# A minibinder for a Prosthecochloris efflux adaptor

The target is the efflux RND transporter periplasmic adaptor subunit from Prosthecochloris, or possibly one domain of it.

Target sequence: MAVSFCLVLGACHGGGESLPSAAHDVVRAETDGVAEALQVVRPGGEDVIAVPSSAVFMRGQLEGLQVLGPDGAMSVRWVRTGSEMDGTVAVLSGLDAGEIVVVPYDPSLEEGDLVTPKQ

Starting binder sequence: QSLDEEVYEAFRRIFEEYPDDPQAFQRAGERAIRAILRARGVPEGEPILAYYIFGIADFYDEARRRRRQ

The predicted pose of the binder on its target:
Amino acid sequence: MAVSFCLVLGACHGGGESLPSAAHDVVRAETDGVAEALQVVRPGGEDVIAVPSSAVFMRGQLEGLQVLGPDGAMSVRWVRTGSEMDGTVAVLSGLDAGEIVVVPYDPSLEEGDLVTPKQ
Amino acid sequence: QSLDEEVYEAFRRIFEEYPDDPQAFQRAGERAIRAILRARGVPEGEPILAYYIFGIADFYDEARRRRRQ
Repeated sequence: MAVSFCLVLGACHGGGESLPSAAHDVVRAETDGVAEALQVVRPGGEDVIAVPSSAVFMRGQLEGLQVLGPDGAMSVRWVRTGSEMDGTVAVLSGLDAGEIVVVPYDPSLEEGDLVTPKQ
Repeated sequence: QSLDEEVYEAFRRIFEEYPDDPQAFQRAGERAIRAILRARGVPEGEPILAYYIFGIADFYDEARRRRRQ
């Protein structure tokens, strides 16, 4: 069944294929944990996105989260937060349900680091 | 065109490009703010840059809410 792989190779040679140079540019890091952003129904019936409060950091006037992409790469996401309840905080804007955030905020991580939770 | 109008016009164009990718929206929005400030000769001071970055998430969520209605 080698014909199927030939078609895949053709797509890879579509000019300017940007395969990641992960082995050369990647900084691997470990974090204590991660959390998935969950939609929760708050009192009053409003759906909000919630994350652990310890995931949120401040930089000047900005509030941020360390968001992991599907490949584990960390990006800083600026958010607006709402009320805190039981160790979680509402994210009023800037984050979608299902996104993965580093918990707690880890100041040793840098944009683009490949992050894995400690086992 | 005022600075506010130019920045928020850029946010509108970027949203058409990345309506479902909040990270791509944020990256493009930050890039646009910096480019607009540089072109106008406005020094990158923490207050004015942070002021517009603060608006990215709110704009994105507002634009998505309007699109769903």

All structures and binding outcomes described here are computed predictions rather than measurements.

## Binder helix 2

Q: How does the swap Q23D, in binder helix 2, compare with the starting design?

A: It ranks far worse, so the starting design remains the parent, the design on which the next variant is built. Binder Q23 rests against target S75 and R77, hydrogen bonding to R77 and the backbone of V76. With aspartate, the binder has no reliable placement. A shorter side chain that cannot donate hydrogen bonds may be a poor match for this strand.

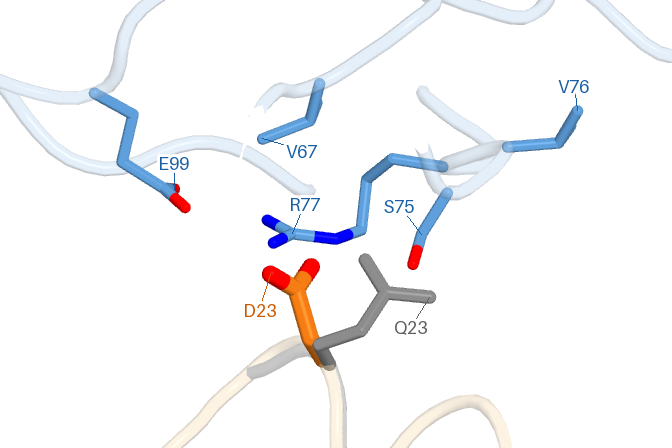
Q23D overlaid on the parent's pose near target S75, V76 and R77, with the old side chain gray, the new one orange and target residues blue. Each close-up shows one of several predicted models, with close polar atoms joined by dashes; only those that persist from model to model count as bonds in the text.

Q: What does Q26L do, one turn along the same helix?

A: Predicted affinity decreases sharply, and the swap is dropped. Binder Q26 lies against target R77 and W78 and hydrogen bonds to the backbone of V76 and W78. Leucine offers similar bulk but no polar group for that backbone, which may be why the variant finds no convincing pose.

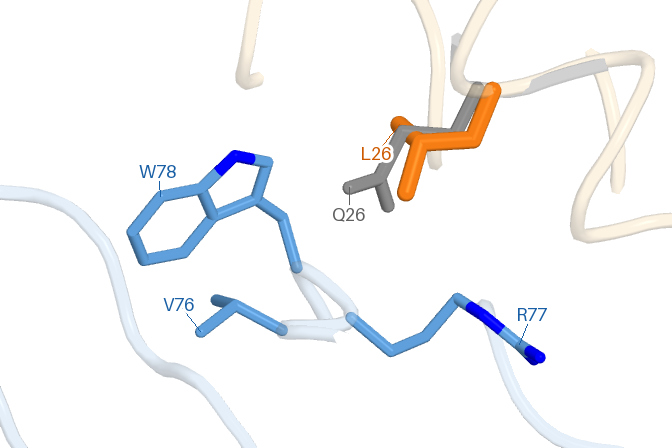
Q26L overlaid on the parent's pose beside target V76, R77 and W78.

## Across the face of helices 2 and 3

Q: How does R64K, near the end of binder helix 3, fare?

A: It ranks about the same, and the parent keeps its arginine. Either side chain forms a salt bridge with target D96, which sits in a loop. This suggests that positive charge matters more here than the exact shape of the group carrying it.

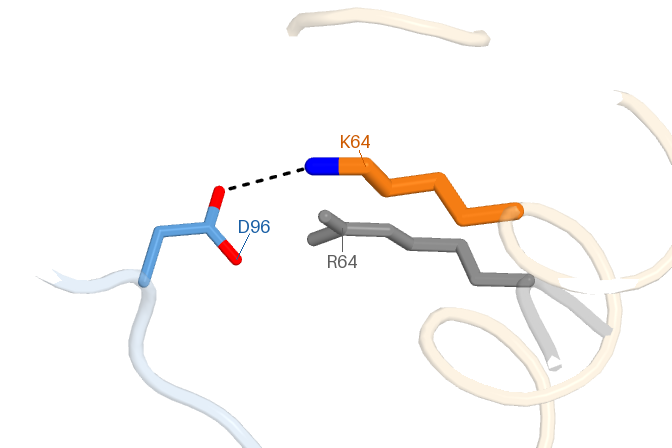
R64K beside target D96.

Q: What happens when Q26W in helix 2 is paired with D58Y in helix 3?

A: The variant ranks far worse and is set aside. In the parent, binder Q26 bonds to the target backbone, while binder D58 forms a salt bridge with target R80 and a hydrogen bond with S93. The variant cannot be placed with confidence. Large aromatic rings could disrupt either polar site, but their effects cannot be separated.

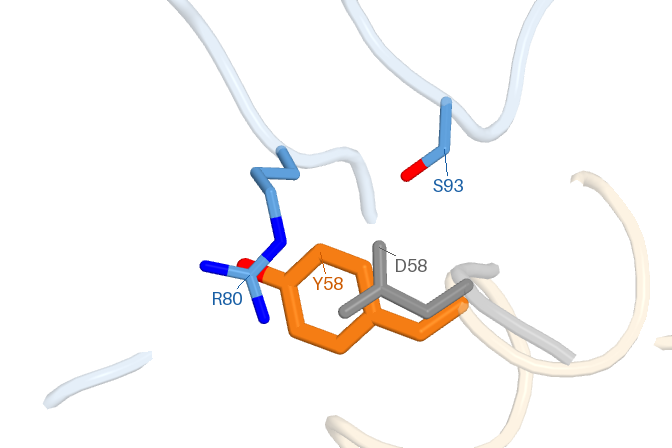
D58Y overlaid on the parent's pose near target R80 and S93.

Q: Does I53L, in helix 3, change the ranking?

A: Yes, it ranks worse, and isoleucine stays. Binder I53 touches both L62 and W78 of the target, whereas leucine reaches only L62. Binder D58 also stops packing against target R80. The two isomers are similarly hydrophobic, so the likely issue is shape: branching close to the backbone seems to help this position meet W78.

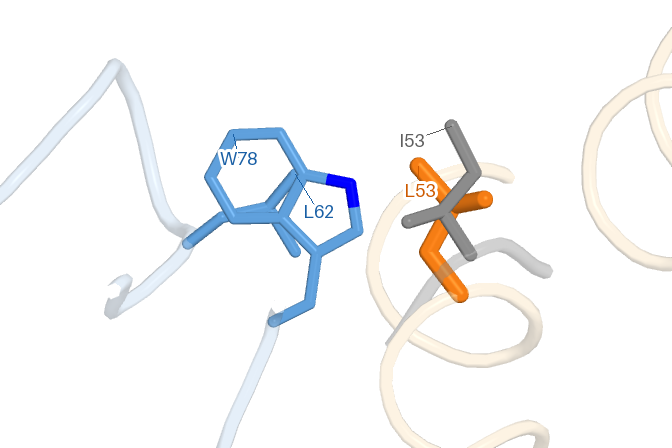
I53L with target L62 and W78.

Q: What comes of combining E6A in helix 1 with Q23T in helix 2?

A: Predicted affinity increases, and this variant becomes the parent. Binder position 6 has no steady contact with the target before or after. T23 keeps the hydrogen bond to target R77 but gives up glutamine's packing and its bond to the V76 backbone. These contacts do not explain the gain, and neither swap can be credited alone.

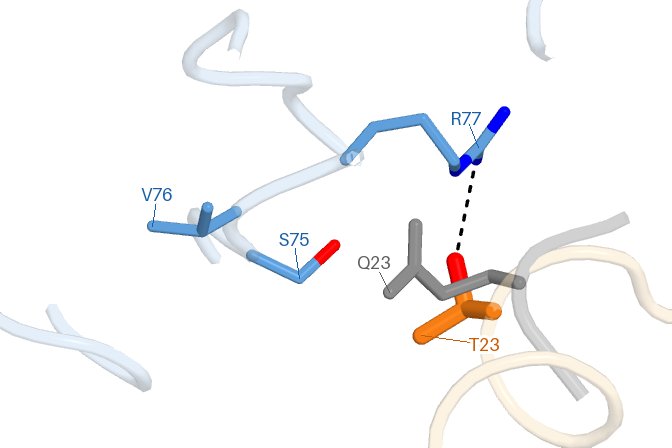
Q23T next to target S75, V76 and R77.

## Along helix 3

Q: How do A50L and D58S, both in helix 3, fare together?

A: They rank far worse, and neither is kept. In the parent, binder A50 sits against target L62, and binder D58 pairs with target R80 while hydrogen bonding to S93. No dependable pose emerges for the variant. Leucine may crowd L62, serine may lack a needed charge, or both may contribute.

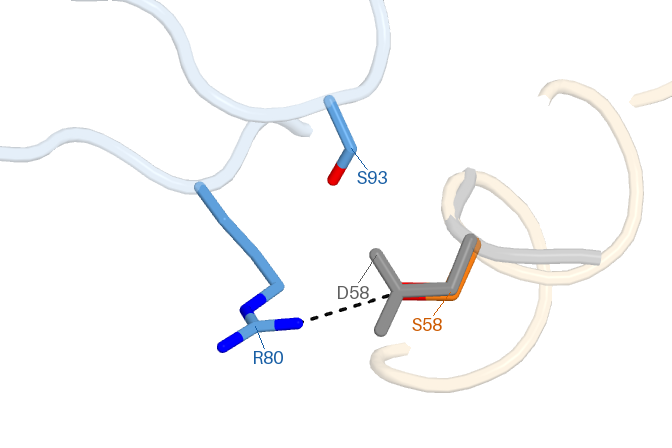
D58S with target R80 and S93.

Q: What is the effect of I53V on its own?

A: Predicted affinity is essentially unchanged, and the parent retains I53. Valine is smaller but still meets both L62 and W78 of the target. Like isoleucine, and unlike leucine, it branches at the first side-chain carbon, supporting the idea that this shape suits the position.

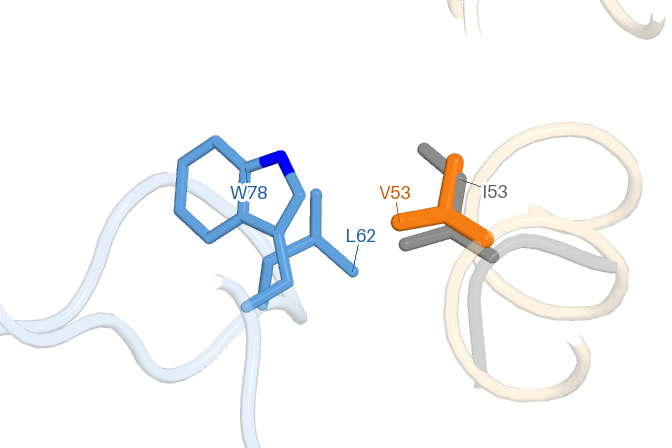
I53V with target L62 and W78.

Q: And if I53V is accompanied by F54H next door?

A: Predicted affinity decreases steeply, so the parent stands. Binder F54 lies against target L62, alongside binder I53, and the variant has no trustworthy placement. Since I53V alone makes little difference on this parent, histidine is the likely cause. Its more polar ring probably makes a poorer partner for leucine.

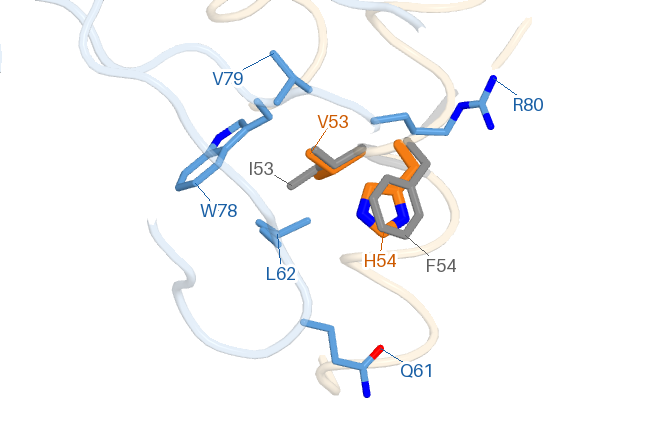
F54H and I53V overlaid on the parent's pose near target L62, W78 and R80.

Q: Where does the single swap F54E rank?

A: Far worse than the parent, which is retained. A carboxylate replaces the ring that covers target L62, and the binder no longer settles into a clear pose. Although target R80 is nearby, any attraction to it apparently fails to make up for placing a charge against a hydrophobic side chain.

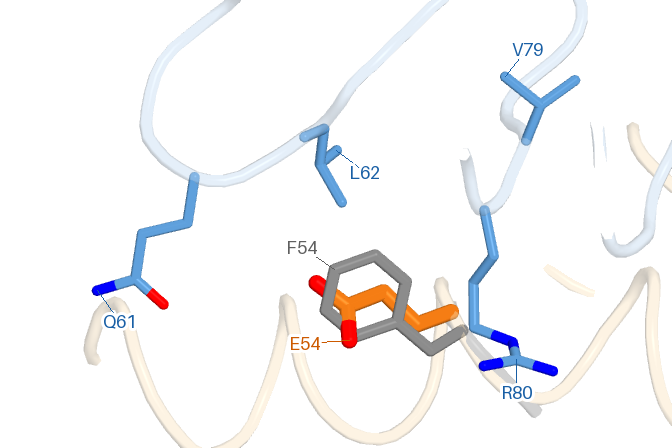
F54E overlaid on the parent's pose near target Q61, L62 and R80.

Q: What does R64Q do at the far end of the helix?

A: It causes a large decrease in predicted affinity and is discarded. Neutral glutamine cannot reproduce the salt bridge from binder R64 to target D96, and the modelled complex becomes uncertain. Read alongside the tolerated lysine, this points to a need for positive charge at position 64.

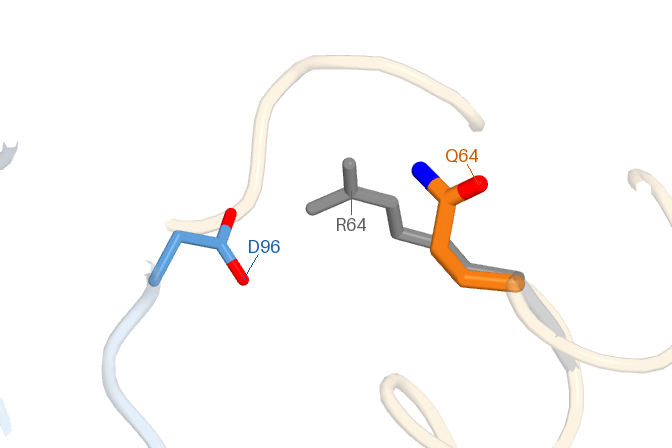
R64Q overlaid on the parent's pose beside target D96.

Q: How does the charge reversal E46K, early in helix 3, turn out?

A: The variant ranks worse, so E46 stays. The glutamate only grazes target R59 and G60, and lysine makes no lasting contact. Repulsion between lysine and R59 is plausible, since charges act over a distance, but such faint contacts give no firm explanation.

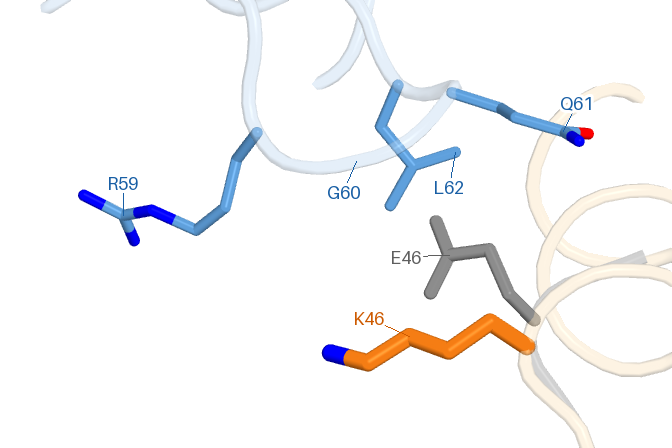
E46K near target R59, G60, Q61 and L62.

Q: What follows from making P47I and A57N together in helix 3?

A: The pair ranks far worse and is not carried forward. In the parent, binder P47 has no steady target contact, while binder A57 sits against target S93. The variant's pose is unresolved. Asparagine may be awkward to bury at position 57, though replacing proline could also alter the start of the helix.

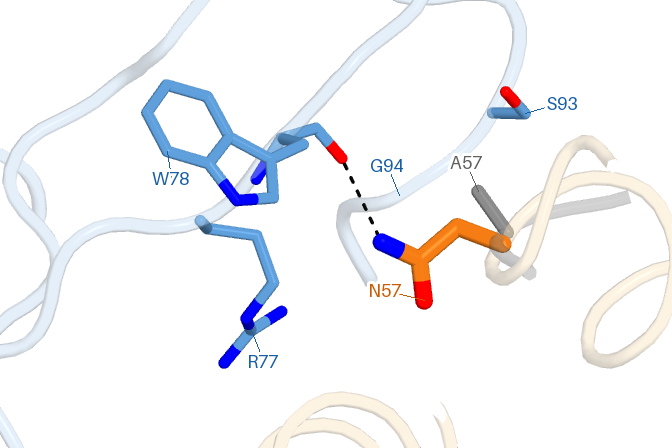
A57N among target R77, W78, S93 and G94.

Q: What about A57V alone?

A: It ranks better and becomes the parent. Valine keeps alanine's contact with target S93 and also reaches W78, probably filling spare room with nonpolar surface. Hydrogen bonds shift elsewhere too. Binder R27 gains them to target S75 and the V76 backbone, while binder Q26, D58 and D61 lose theirs to the target's V76 backbone, S93 and G94 backbone, respectively.

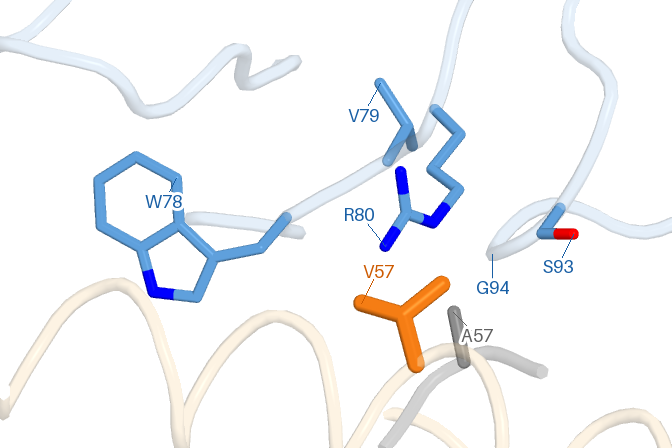
A57V among target W78, V79 and S93.

## The polar edges and hydrophobic centre

Q: How does the binder respond to R27I in helix 2 plus R64N in helix 3?

A: Predicted affinity decreases greatly, and both arginines stay. Binder R27 forms a salt bridge with target E111 in addition to its bonds to S75 and V76, and binder R64 pairs with target D96. The variant loses both charges and has no credible pose. Given the R64Q result, the change at 64 might suffice, so the cost of R27I remains unknown.

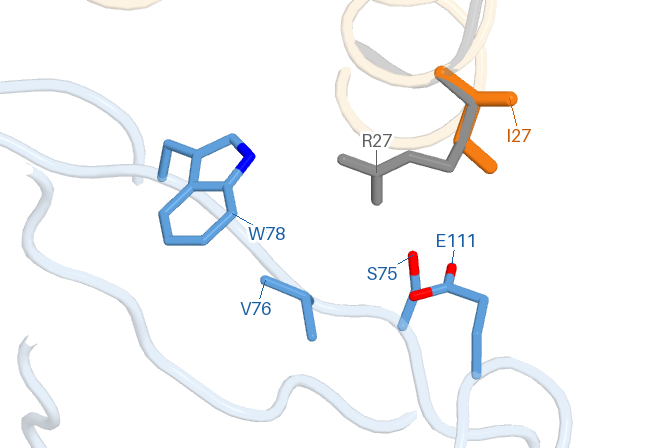
R27I overlaid on the parent's pose near target S75, V76 and E111.

Q: What is the result of P47G with F54I, both in helix 3?

A: Predicted affinity increases, and both swaps pass into the new parent. Binder P47 only brushes target Q61, and glycine makes no steady contact. F54 touches target Q61, L62 and R80, whereas isoleucine touches just L62. A hydrogen bond to target S75 passes from binder R27 to T23, and binder D58 stops packing on target R80. Isoleucine may fit L62 more neatly, or glycine may let the helix adjust, but neither swap is tested alone.

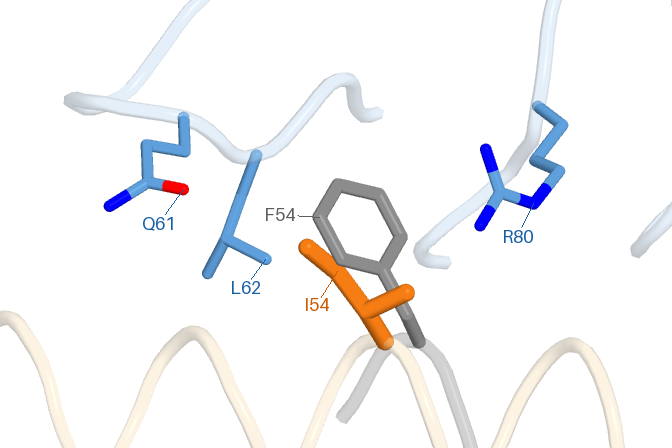
F54I with target Q61, L62 and R80.

Q: How does V57E compare with this parent?

A: It ranks far worse, and valine is kept. Binder V57 nestles among target W78, V79 and S93, while the glutamate variant cannot be reliably positioned. Burying a longer, charged side chain there probably costs favorable interactions with water and returns little.

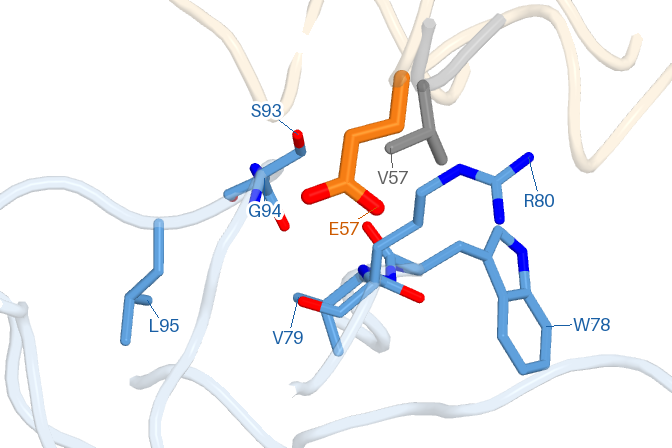
V57E overlaid on the parent's pose among target W78, V79 and S93.

Q: What happens with T23W in helix 2 and I53V in helix 3?

A: There is a large decrease in predicted affinity, and the parent is unchanged. Binder T23 hydrogen bonds to target S75 and R77, whereas tryptophan leans on S75 and bonds to E111 instead. V53 preserves the contacts with target L62 and W78. Because I53V is neutral on an earlier parent, suspicion falls on the bulky tryptophan and the lost bonds to the strand.

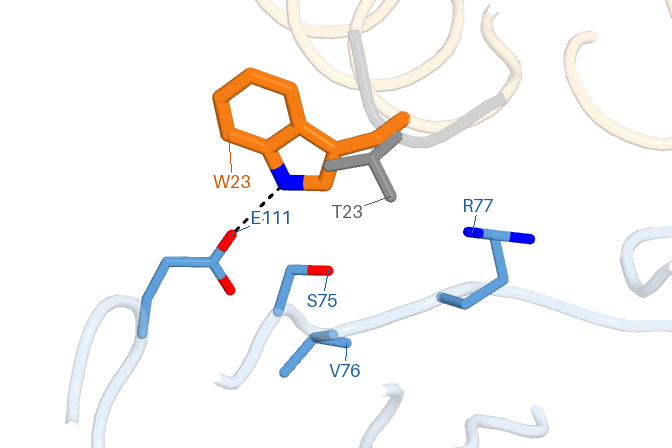
T23W near target S75, R77 and E111.

Q: How do I54F and V57A, which restore two starting residues in helix 3, fare?

A: The variant ranks far worse, so I54 and V57 remain. Phenylalanine touches target R80 as well as L62, but alanine loses target W78 and V79, keeping only S93. Binder Q26, D58 and D61 regain their hydrogen bonds to the target's V76 backbone, S93 and G94 backbone. Snug nonpolar packing appears to outweigh those bonds, although the loss cannot be divided between the swaps.

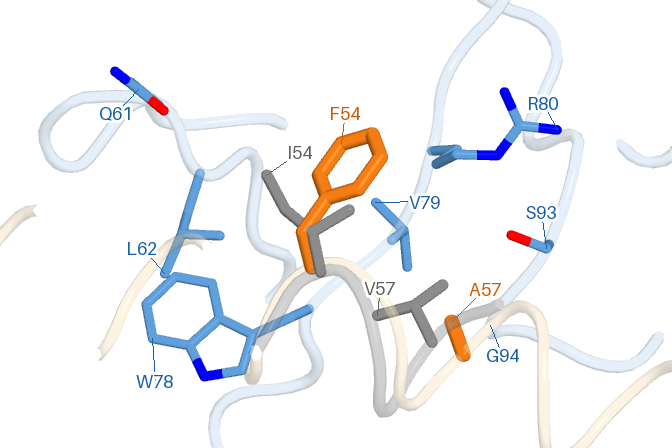
V57A and I54F with target L62, W78, V79, R80 and S93.

## The whole interface

The best design carries E6A, Q23T, P47G, F54I and A57V. It ranks far better than the start, and its interface is predicted with confidence.

Final binder sequence: QSLDEAVYEAFRRIFEEYPDDPTAFQRAGERAIRAILRARGVPEGEGILAYYIIGIVDFYDEARRRRRQ

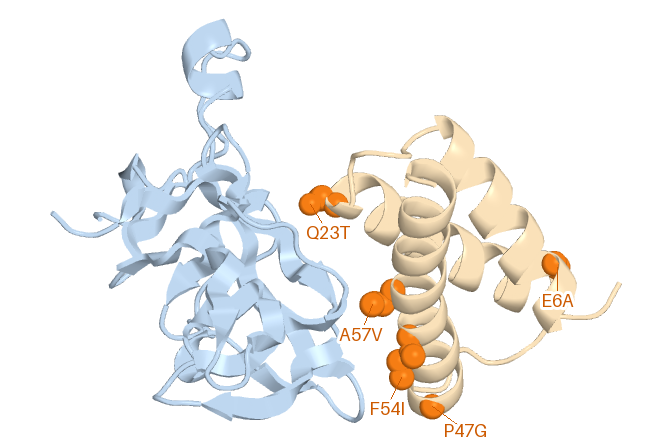
The final complex, with the target pale blue, the binder pale orange and side chains that differ from the start shown as orange spheres.

At the centre, the predictions favor compact hydrophobic side chains on binder helix 3, facing target L62, W78 and V79. Isoleucine or valine suits position 53, and valine suits 57. Position 54 takes a nonpolar residue, isoleucine in the best design, with alanine nearby at 50.

On helix 2, they favor polar side chains that hydrogen bond to the target strand from S75 to W78, notably threonine at 23 and glutamine at 26. Binder P22 against target R77, and binder E30 bonded to target W78, also belong to this face but are untested.

Around the edges, they favor complementary charges, most clearly arginine or lysine at binder 64 opposite target D96. The best design also pairs binder D58 with target R80 and binder R27 with target E111, though no single swap isolates either.

The predictions argue against glutamate or histidine at binder 54, glutamate at 57, leucine at 26 or 53, aspartate and probably tryptophan at 23, lysine at 46, and a neutral residue at 64.